# Antibody mutations against a DUF4911 protein

The target is a DUF4911 domain-containing protein from a Bacillota bacterium.

Target sequence: MSKDSNKTLYRGEAEILLSVEMSYVAPLKAFLEAEEGLFFMRVNETDKHVRLLIPREEETRARRFLRDLQKIIPFKIVSVNKSIPLN

Starting Fv, numbered sequentially along each chain: VH: EVQLLESGGGLVQPGGSLRLSCAASGFSLDWFDMAWVRQAPGKGLEWVSRISDGDGTTHYADSVKGRFTISRDNSKNTLYLQMNSLRAEDTAVYYCAGELIVPDFSGGGRRSLYILHWGQGTLVTVSS VL: DIQMTQSPSSLSASVGDRVTITCRASQSISSALAWYQQKPGKAPKLLIYKASSLETGVPSRFSGSGSGTEFSLTISGLQPDDFATYYCQQAYSTPGTFGQGTKVEIK

Computed backbone of the complex, before any changes:
């Protein structure tokens, strides 16, 4: 079966920028990784930013998860940038 | 890099209308509460209006209620302020504002209203 | 609406001085207070949120304190770049009202 039969593998993504104190990076990472298949995470320790990639089709779930997680881990949601869909 | 760029300001007579636009880049408006804040020449900052990220609930300052309408078009990533029945006291620089989403453990887990992202402003002058 | 009152409305200070600006809320706002800096012809810039949390990139000579109804912004060792107008804003409830501003001038 060619790759054309699984269109969900090629959907766009959203990039979410978080700001968090370094002492909270480890617990933040643990919570995000526990949500299997939702977040791809990169940490920039120099500027205290955490960059998340999510599938666009999971945006609602990711948004809800991050808002709930903010109640227990003190991070900021700084920006969200989405892949530009073809209009 | 987040950028907010306002446009649509200008000179208008009392009773007239203008629509302000705020084009966002690097910043998806539908995730954030958005606001308009104005500053009359030589004066302080005054909150004007906000729109919530989820259900799009809107709020207005008493001084503009019934005359101004905040809205957004998520497909264009653009915030709007429709201003009707303009008065001389509406003369100001109008700033597009992106609100910071922050933990607030005392009040139910999150707080907005703190403004992290500001546009450069667009001047509206209402005079005869 | 929650009224925010700043004092003083203006002050003159020299480079190296320690200055303190105060902000009073008409009702308790817990720690939901921001401070902004604005230079002529420019948009405001967030300095402090949650009364005492310094925004990324803001020099450590800026500090905020207070809770409830009384808040302060302190600049320790004033620099030329700090001559500006400062605003407090309550972030407790809509509408997020601003204080009237405090202008910090060279003298």
């Amino acid at each position: 079966m060619s790759k054309d039969s699984n269109k969900t593998l090629y959907r766009g993504e959203a990039e979410i920028l978080l700001s968090v104190e370094m002492s909270y990076v480890a617990p933040l990472k643990a919570f995000l990784e526990a949500e299997e298949g939702l977040f791809f995470m990169r940490v920039n320790e120099t500027d205290k930013h955490v960059r998340l990639l999510i599938p666009r089709e999971e945006e609602t779930r990711a948004r809800r998860f991050l808002r709930d997680l903010q109640k227990i881990i003190p991070f900021k949601i700084v920006s969200v940038n989405k892949s530009i869909p073809l209009n | 890099e987040v950028q907010l760029l306002e446009s649509g300001g200008g000179l208008v007579q009392p009773g007239g209308s203008l629509r302000l636009s705020c084009a966002a880049s690097g910043f998806s408006l539908d995730w954030f509460d958005m606001a308009w804040v104005r500053q009359a020449p030589g004066k302080g900052l005054e909150w004007v209006s906000r729109i919530s990220d989820g259900d799009g609930t809107t709020h207005y300052a008493d001084s503009v209620k019934g005359r101004f309408t905040i809205s957004r078009d998520n497909s264009k990533n653009t915030l709007y302020l429709q201003m009707n029945s303009l008065r001389a006291e509406d003369t100001a620089v109008y700033y597009c504002a992106g609100e910071l989403i922050v933990p607030d453990f005392s009040g139910g887990g999150r707080r907005s209203l703190y403004i992290l992202h500001w546009g450069q402003g667009t001047l509206v002058t209402v005079s005869s | 609406d929650i009224q925010m009152t700043q004092s003083p409305s203006s002050l003159s200070a020299s480079v190296g001085d320690r200055v303190t600006i105060t902000c009073r809320a008409s009702q308790s706002i817990s720690s939901a207070l921001a401070w902004y800096q604005q230079k002529p012809g420019k948009a405001p810039k967030l300095l402090i949120y949650k009364a005492s949390s310094l925004e990324t990139g803001v020099p450590s000579r800026f500090s905020g304190s207070g809770s409830g109804t009384e808040f302060s912004l302190t600049i320790s060792g004033l620099q030329p770049d700090d001559f500006a107008t400062y605003y407090c804003q309550q972030a407790y409830s809509t509408p997020g009202t601003f204080g009237q501003g405090t202008k910090v001038e060279i003298k």

All structures and outcomes here are computed predictions, not measurements.

## VH F32L/F105N

Problem: What happens when phenylalanines in CDR-H1 and CDR-H3 become leucine and asparagine?

Solution: The variant is a far poorer predicted binder than the start. VH F32 lies along target strand I77–V80, and VH F105 meets target K71 and P74. Without these rings, the model cannot place the antibody reliably.

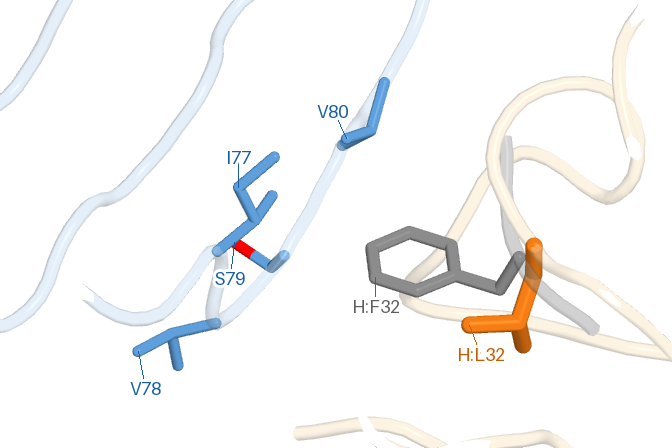
VH F32L beside target I77–V80, with the old side chain gray, the new one orange and target residues blue. Each close-up shows one of several predicted models, with close polar atoms joined by dashes; the description keeps to bonds found in a majority of the models.

## VH S28A/P103I

Problem: How do alanine in CDR-H1 and isoleucine in CDR-H3 fare?

Solution: This is a better predicted binder and becomes the running best. VH A28 loses serine's side-chain hydrogen bond to target V80 but keeps the backbone pairing. VH I103 touches target Q70, whereas proline touched target P74. Either mutation could supply the gain.

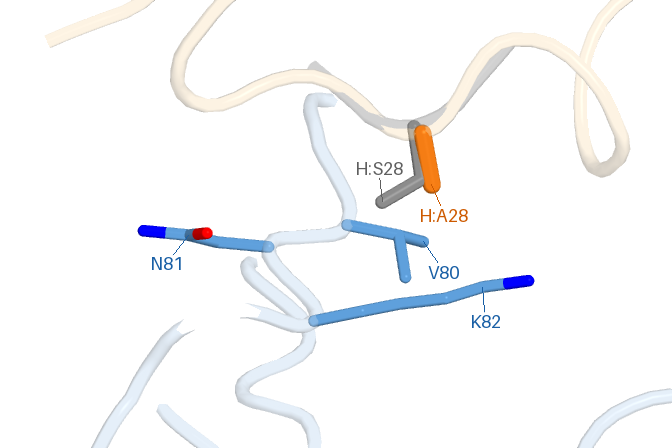
VH S28A beside target V80, N81 and K82.

## VH F27I/D30W

Problem: What do isoleucine and tryptophan do in CDR-H1?

Solution: They make a much poorer predicted binder. VH I27 hydrogen-bonds to target V80 through its backbone, but the old ring's contact with target S79 is gone. VH W30 rests against target E59, T60 and R63, forfeiting aspartate's salt bridges to target R63 and K82, a plausible cost.

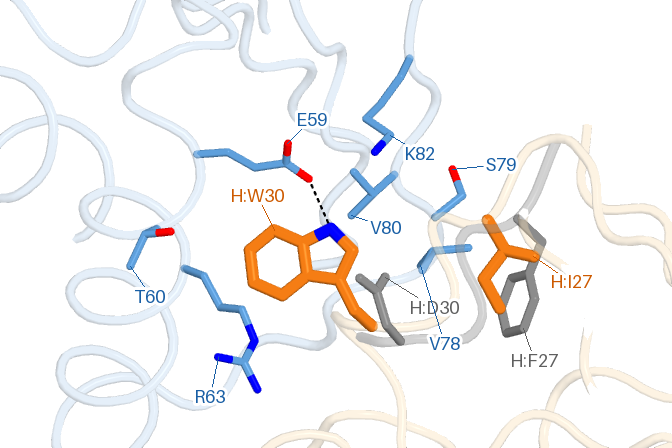
VH F27I/D30W near target E59, R63, S79 and K82.

## VH W31E/F32N

Problem: What if neighboring CDR-H1 aromatics turn polar?

Solution: Predicted binding is far poorer. VH W31 nestles among target I16, L66, I77 and V80 and hydrogen-bonds to target E59. Polar replacements probably suit this greasy patch badly, and no dependable complex emerges.

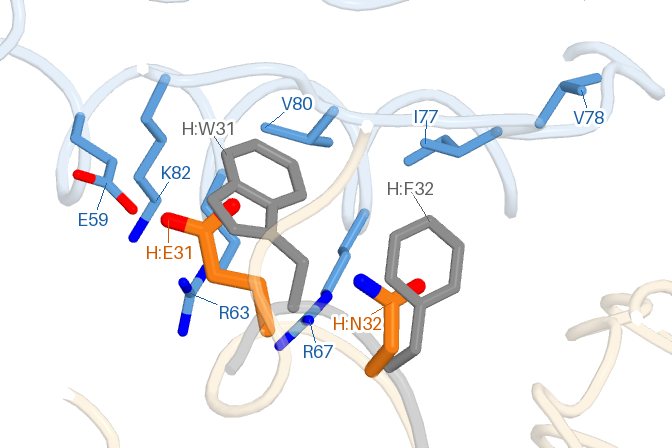
VH W31E/F32N overlaid on the earlier pose, near target E59, I77 and V80.

## VH F32Y/I101V

Problem: What comes of adding a hydroxyl in CDR-H1 and trimming CDR-H3?

Solution: The result is a far poorer predicted binder, with uncertain placement. Both original residues touch target I77. Tyrosine may crowd the strand, or valine may fall short of it.

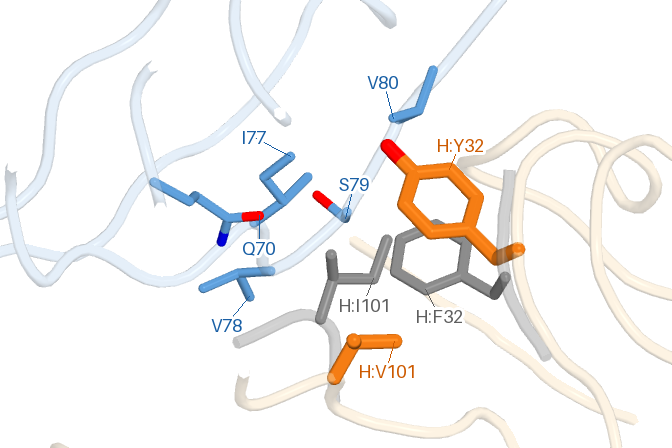
VH F32Y/I101V overlaid on the earlier pose, near target Q70 and I77–V80.

## VH D30N/W31N

Problem: How does CDR-H1 respond to a pair of asparagines?

Solution: Predicted binding drops steeply, and the binding mode is unresolved. VH N30 lacks the charge that pairs with target R63 and K82, while VH N31 lacks tryptophan's broad nonpolar face. Both losses could matter.

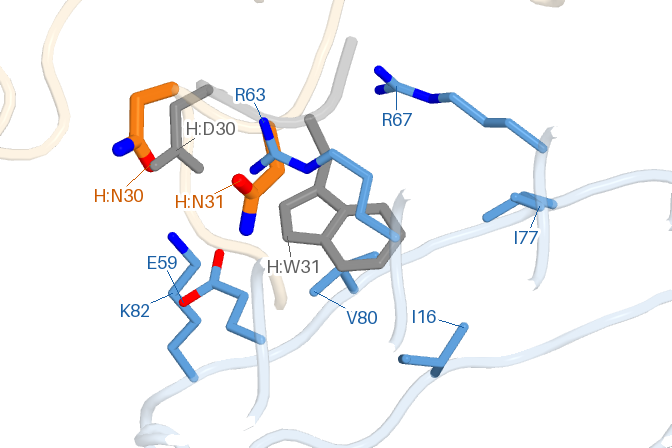
VH D30N/W31N overlaid on the earlier pose, near target I16, R63 and K82.

## VH L116F

Problem: What does a larger hydrophobe do late in CDR-H3?

Solution: It gives a much poorer predicted binder. VH L116 leans on target V78. A rigid ring may not fit there, though the model offers no trustworthy arrangement to check.

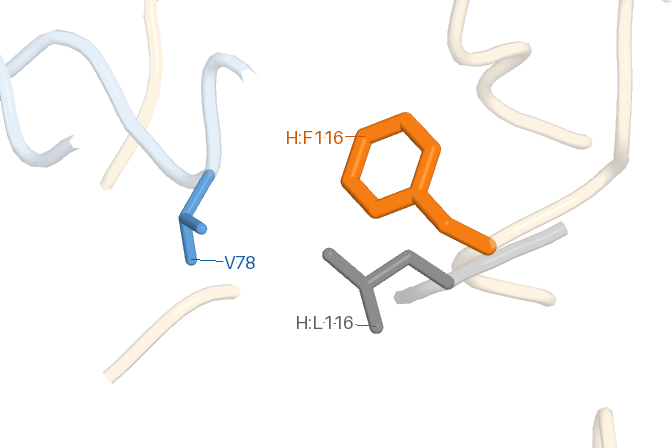
VH L116F beside target V78.

## VH W31M

Problem: Can methionine stand in for the CDR-H1 tryptophan?

Solution: This variant is a far poorer predicted binder and docks unreliably. Methionine is nonpolar, but lacks the flat ring against target I16 and L66 and the NH for target E59. Hydrophobicity alone seems insufficient.

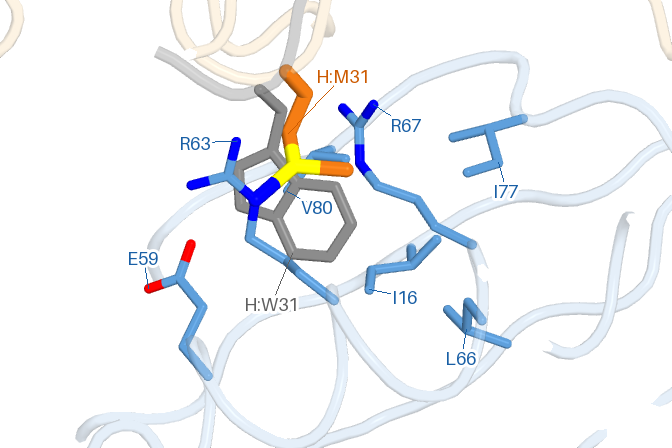
VH W31M among target I16, E59, L66 and V80.

## VH F32Y and VL T56R

Problem: How does tyrosine in CDR-H1 combine with arginine in CDR-L2?

Solution: Together they yield a far poorer predicted binder, without a settled orientation. VL T56 hydrogen-bonds to target S19, which the longer arginine might not manage. Tyrosine's hydroxyl beside target I77–V80 is again suspect, but is not tested alone.

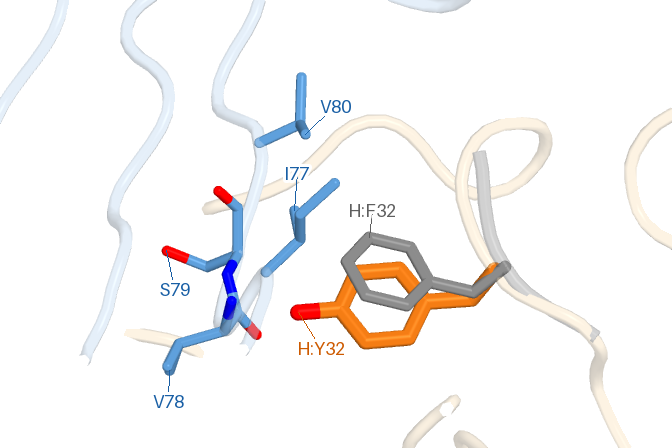
VH F32Y overlaid on the earlier pose, beside target I77–V80.

## VH F32L

Problem: What does this CDR-H1 leucine do by itself?

Solution: Alone, it makes a far poorer predicted binder, with no reliable docking. Leucine is still nonpolar, so target I77–V80 apparently favors the size and flat shape of phenylalanine.

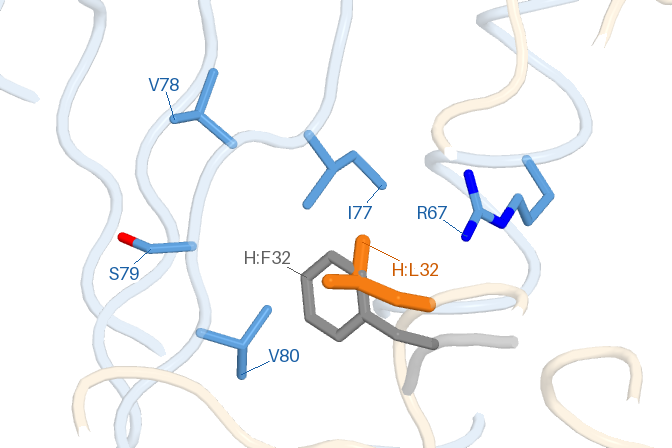
VH F32L near target R67 and I77–V80.

## VH D53E and VL T94N

Problem: What follows from a longer acid in CDR-H2 and asparagine in CDR-L3?

Solution: A better predicted binder results, and it becomes the running best. The salt bridge from VH 53 moves from target R67 to R63, while neither residue at VL 94 makes steady contact. VH F105 gains target I72 and I73, and VH L100 gains target V78, although VH I101 loses its hold on target Q70 and I77. Neither mutation can be credited separately.

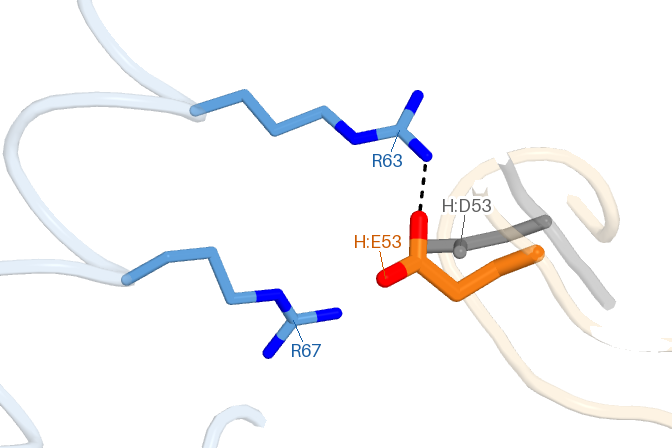
VH D53E beside target R63 and R67.

## VH W31Y

Problem: Can another aromatic replace the CDR-H1 tryptophan?

Solution: Tyrosine gives a much poorer predicted binder, whose position is uncertain. Its smaller ring probably cannot both cover the patch around target I16 and V80 and reproduce the hydrogen bond to target E59.

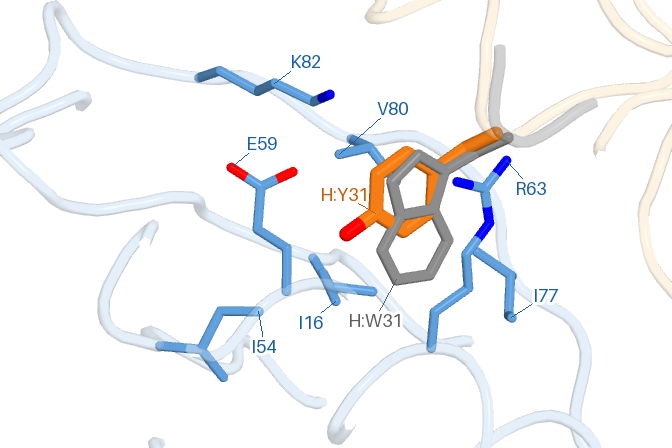
VH W31Y near target I16, E59, I77 and V80.

## VH D30S/I101L

Problem: How do serine in CDR-H1 and leucine in CDR-H3 perform?

Solution: Predicted binding is far poorer, and the model settles on no clear complex. Serine cannot form aspartate's salt bridge to target K82, and leucine reshapes a side chain that lies against target R67.

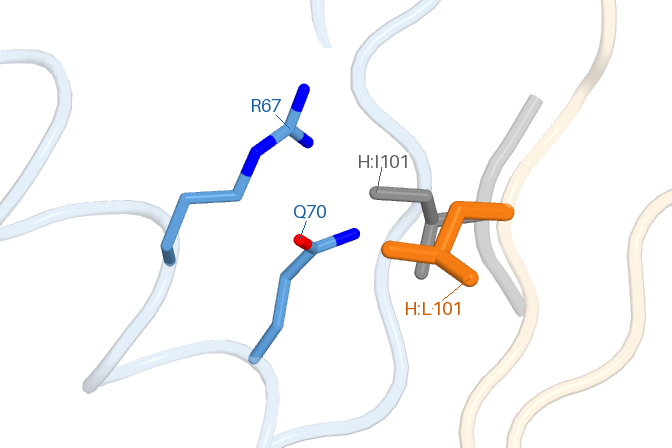
VH I101L overlaid on the earlier pose, beside target R67 and Q70.

## VH F32L/L116S

Problem: What if side chains shrink in both CDR-H1 and CDR-H3?

Solution: The pair makes a far poorer predicted binder. VH L32 loses the contact with target I77–V80, and VH S116 loses leucine's faint one with target V78. VH V102 and H117 also let go of target K76 and V78, respectively, suggesting a wider release of the strand.

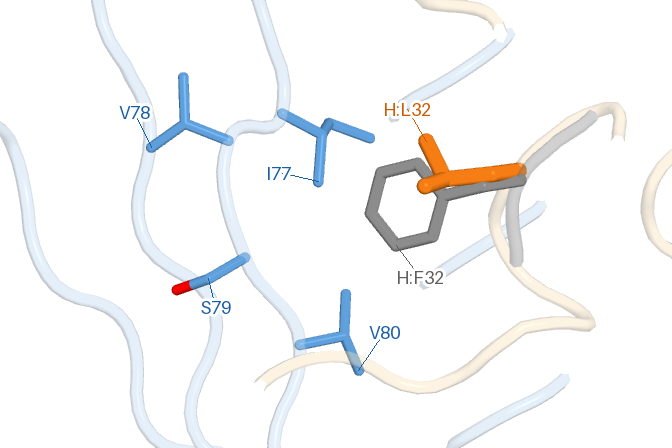
VH F32L beside target I77–V80.

## VH L100I

Problem: Does moving a side-chain branch in CDR-H3 matter?

Solution: This is a better predicted binder and the new running best. Leucine touches target K76, I77 and V78, while isoleucine keeps only K76. However, VH I101 regains its backbone hydrogen bond to target Q70, so branching nearer the backbone may help position the loop.

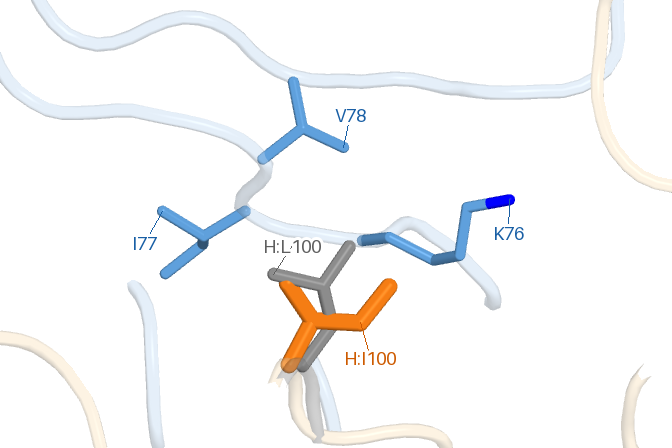
VH L100I beside target K76, I77 and V78.

## VH D30T/E53N

Problem: What happens when acids in CDR-H1 and CDR-H2 turn neutral?

Solution: The variant is a far poorer predicted binder, with no convincing placement. In the running best, VH D30 forms salt bridges with target R63 and K82, whereas VH E53 only grazes target R63 and R67. Losing the aspartate is thus the likelier cause.

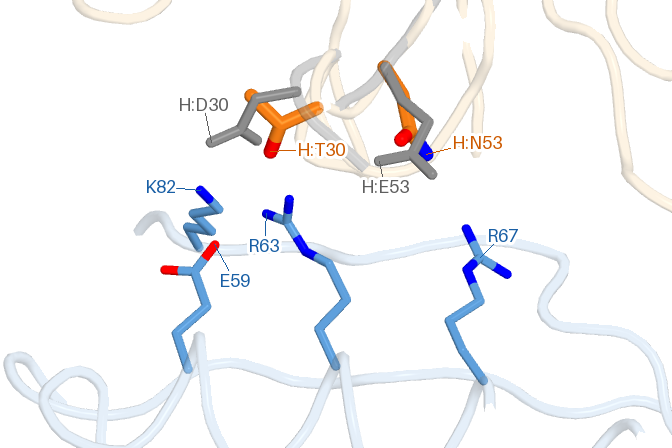
VH D30T/E53N overlaid on the earlier pose, near target E59, R63, R67 and K82.

## VH I101L/R111P

Problem: How does CDR-H3 take a leucine and a proline?

Solution: Predicted binding is about unchanged, so the running best stays. VH L101 merely brushes target R67, Q70 and K76, losing the hydrogen bond to Q70, while VH I100 picks up target V78. VH 111 has no lasting contact either way. Leucine's tolerance here hints that VH D30S drove the earlier drop, although the backgrounds differ.

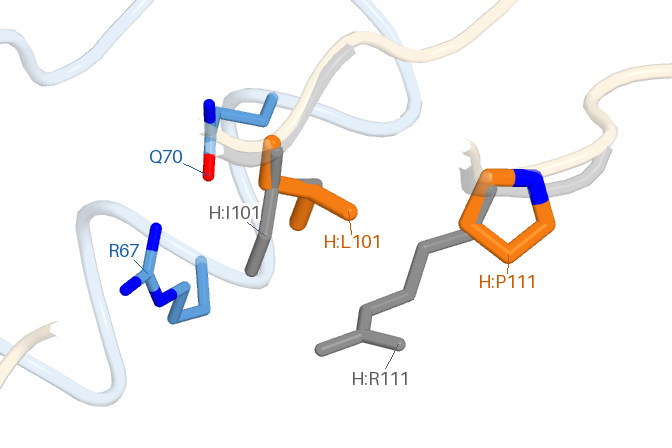
VH I101L/R111P, with target R67 and Q70.

## The final design

The overall best carries VH S28A/D53E/L100I/P103I and VL T94N. It is a far better predicted binder than the start, with a confidently modelled interface.

Final sequence: VH: EVQLLESGGGLVQPGGSLRLSCAASGFALDWFDMAWVRQAPGKGLEWVSRISEGDGTTHYADSVKGRFTISRDNSKNTLYLQMNSLRAEDTAVYYCAGEIIVIDFSGGGRRSLYILHWGQGTLVTVSS VL: DIQMTQSPSSLSASVGDRVTITCRASQSISSALAWYQQKPGKAPKLLIYKASSLETGVPSRFSGSGSGTEFSLTISGLQPDDFATYYCQQAYSNPGTFGQGTKVEIK

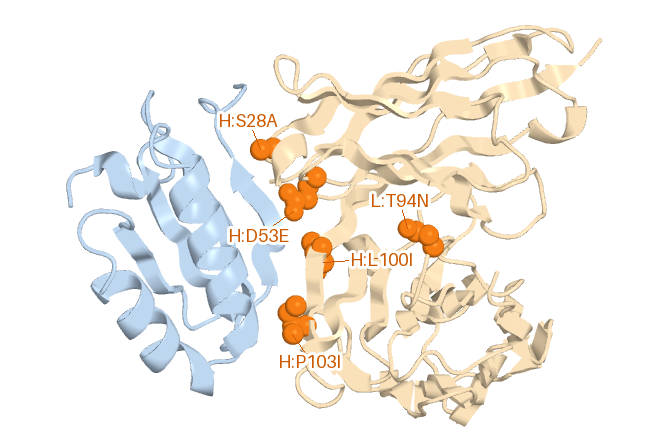
The final complex, with the target pale blue, the binder pale orange and changed side chains as orange spheres.

## What this target wants

The predictions favor an aromatic core in CDR-H1: tryptophan at VH 31, between target helix residues E59, R63 and L66 and strand residues I16, I77 and V80, and phenylalanine at VH 32 along target I77–V80. Every variant replacing either fares far worse, even with similar side chains. They also favor aspartate at VH 30, facing target R63 and K82, though its replacements all come with other mutations.

Around this core, VH F27 and A28 pair with the backbone of target V80. CDR-H3 contributes nonpolar side chains, with VH I100 at target K76, VH I103 at target Q70, VH F105 over target K71–P74 and VH L116 at target V78. VL Y49 and E55 hold target K76 through a hydrogen bond and a salt bridge.

The predictions argue against altering the aromatic pair, neutralizing VH D30 or putting phenylalanine at VH 116. The modelled gains come from modest changes around that core.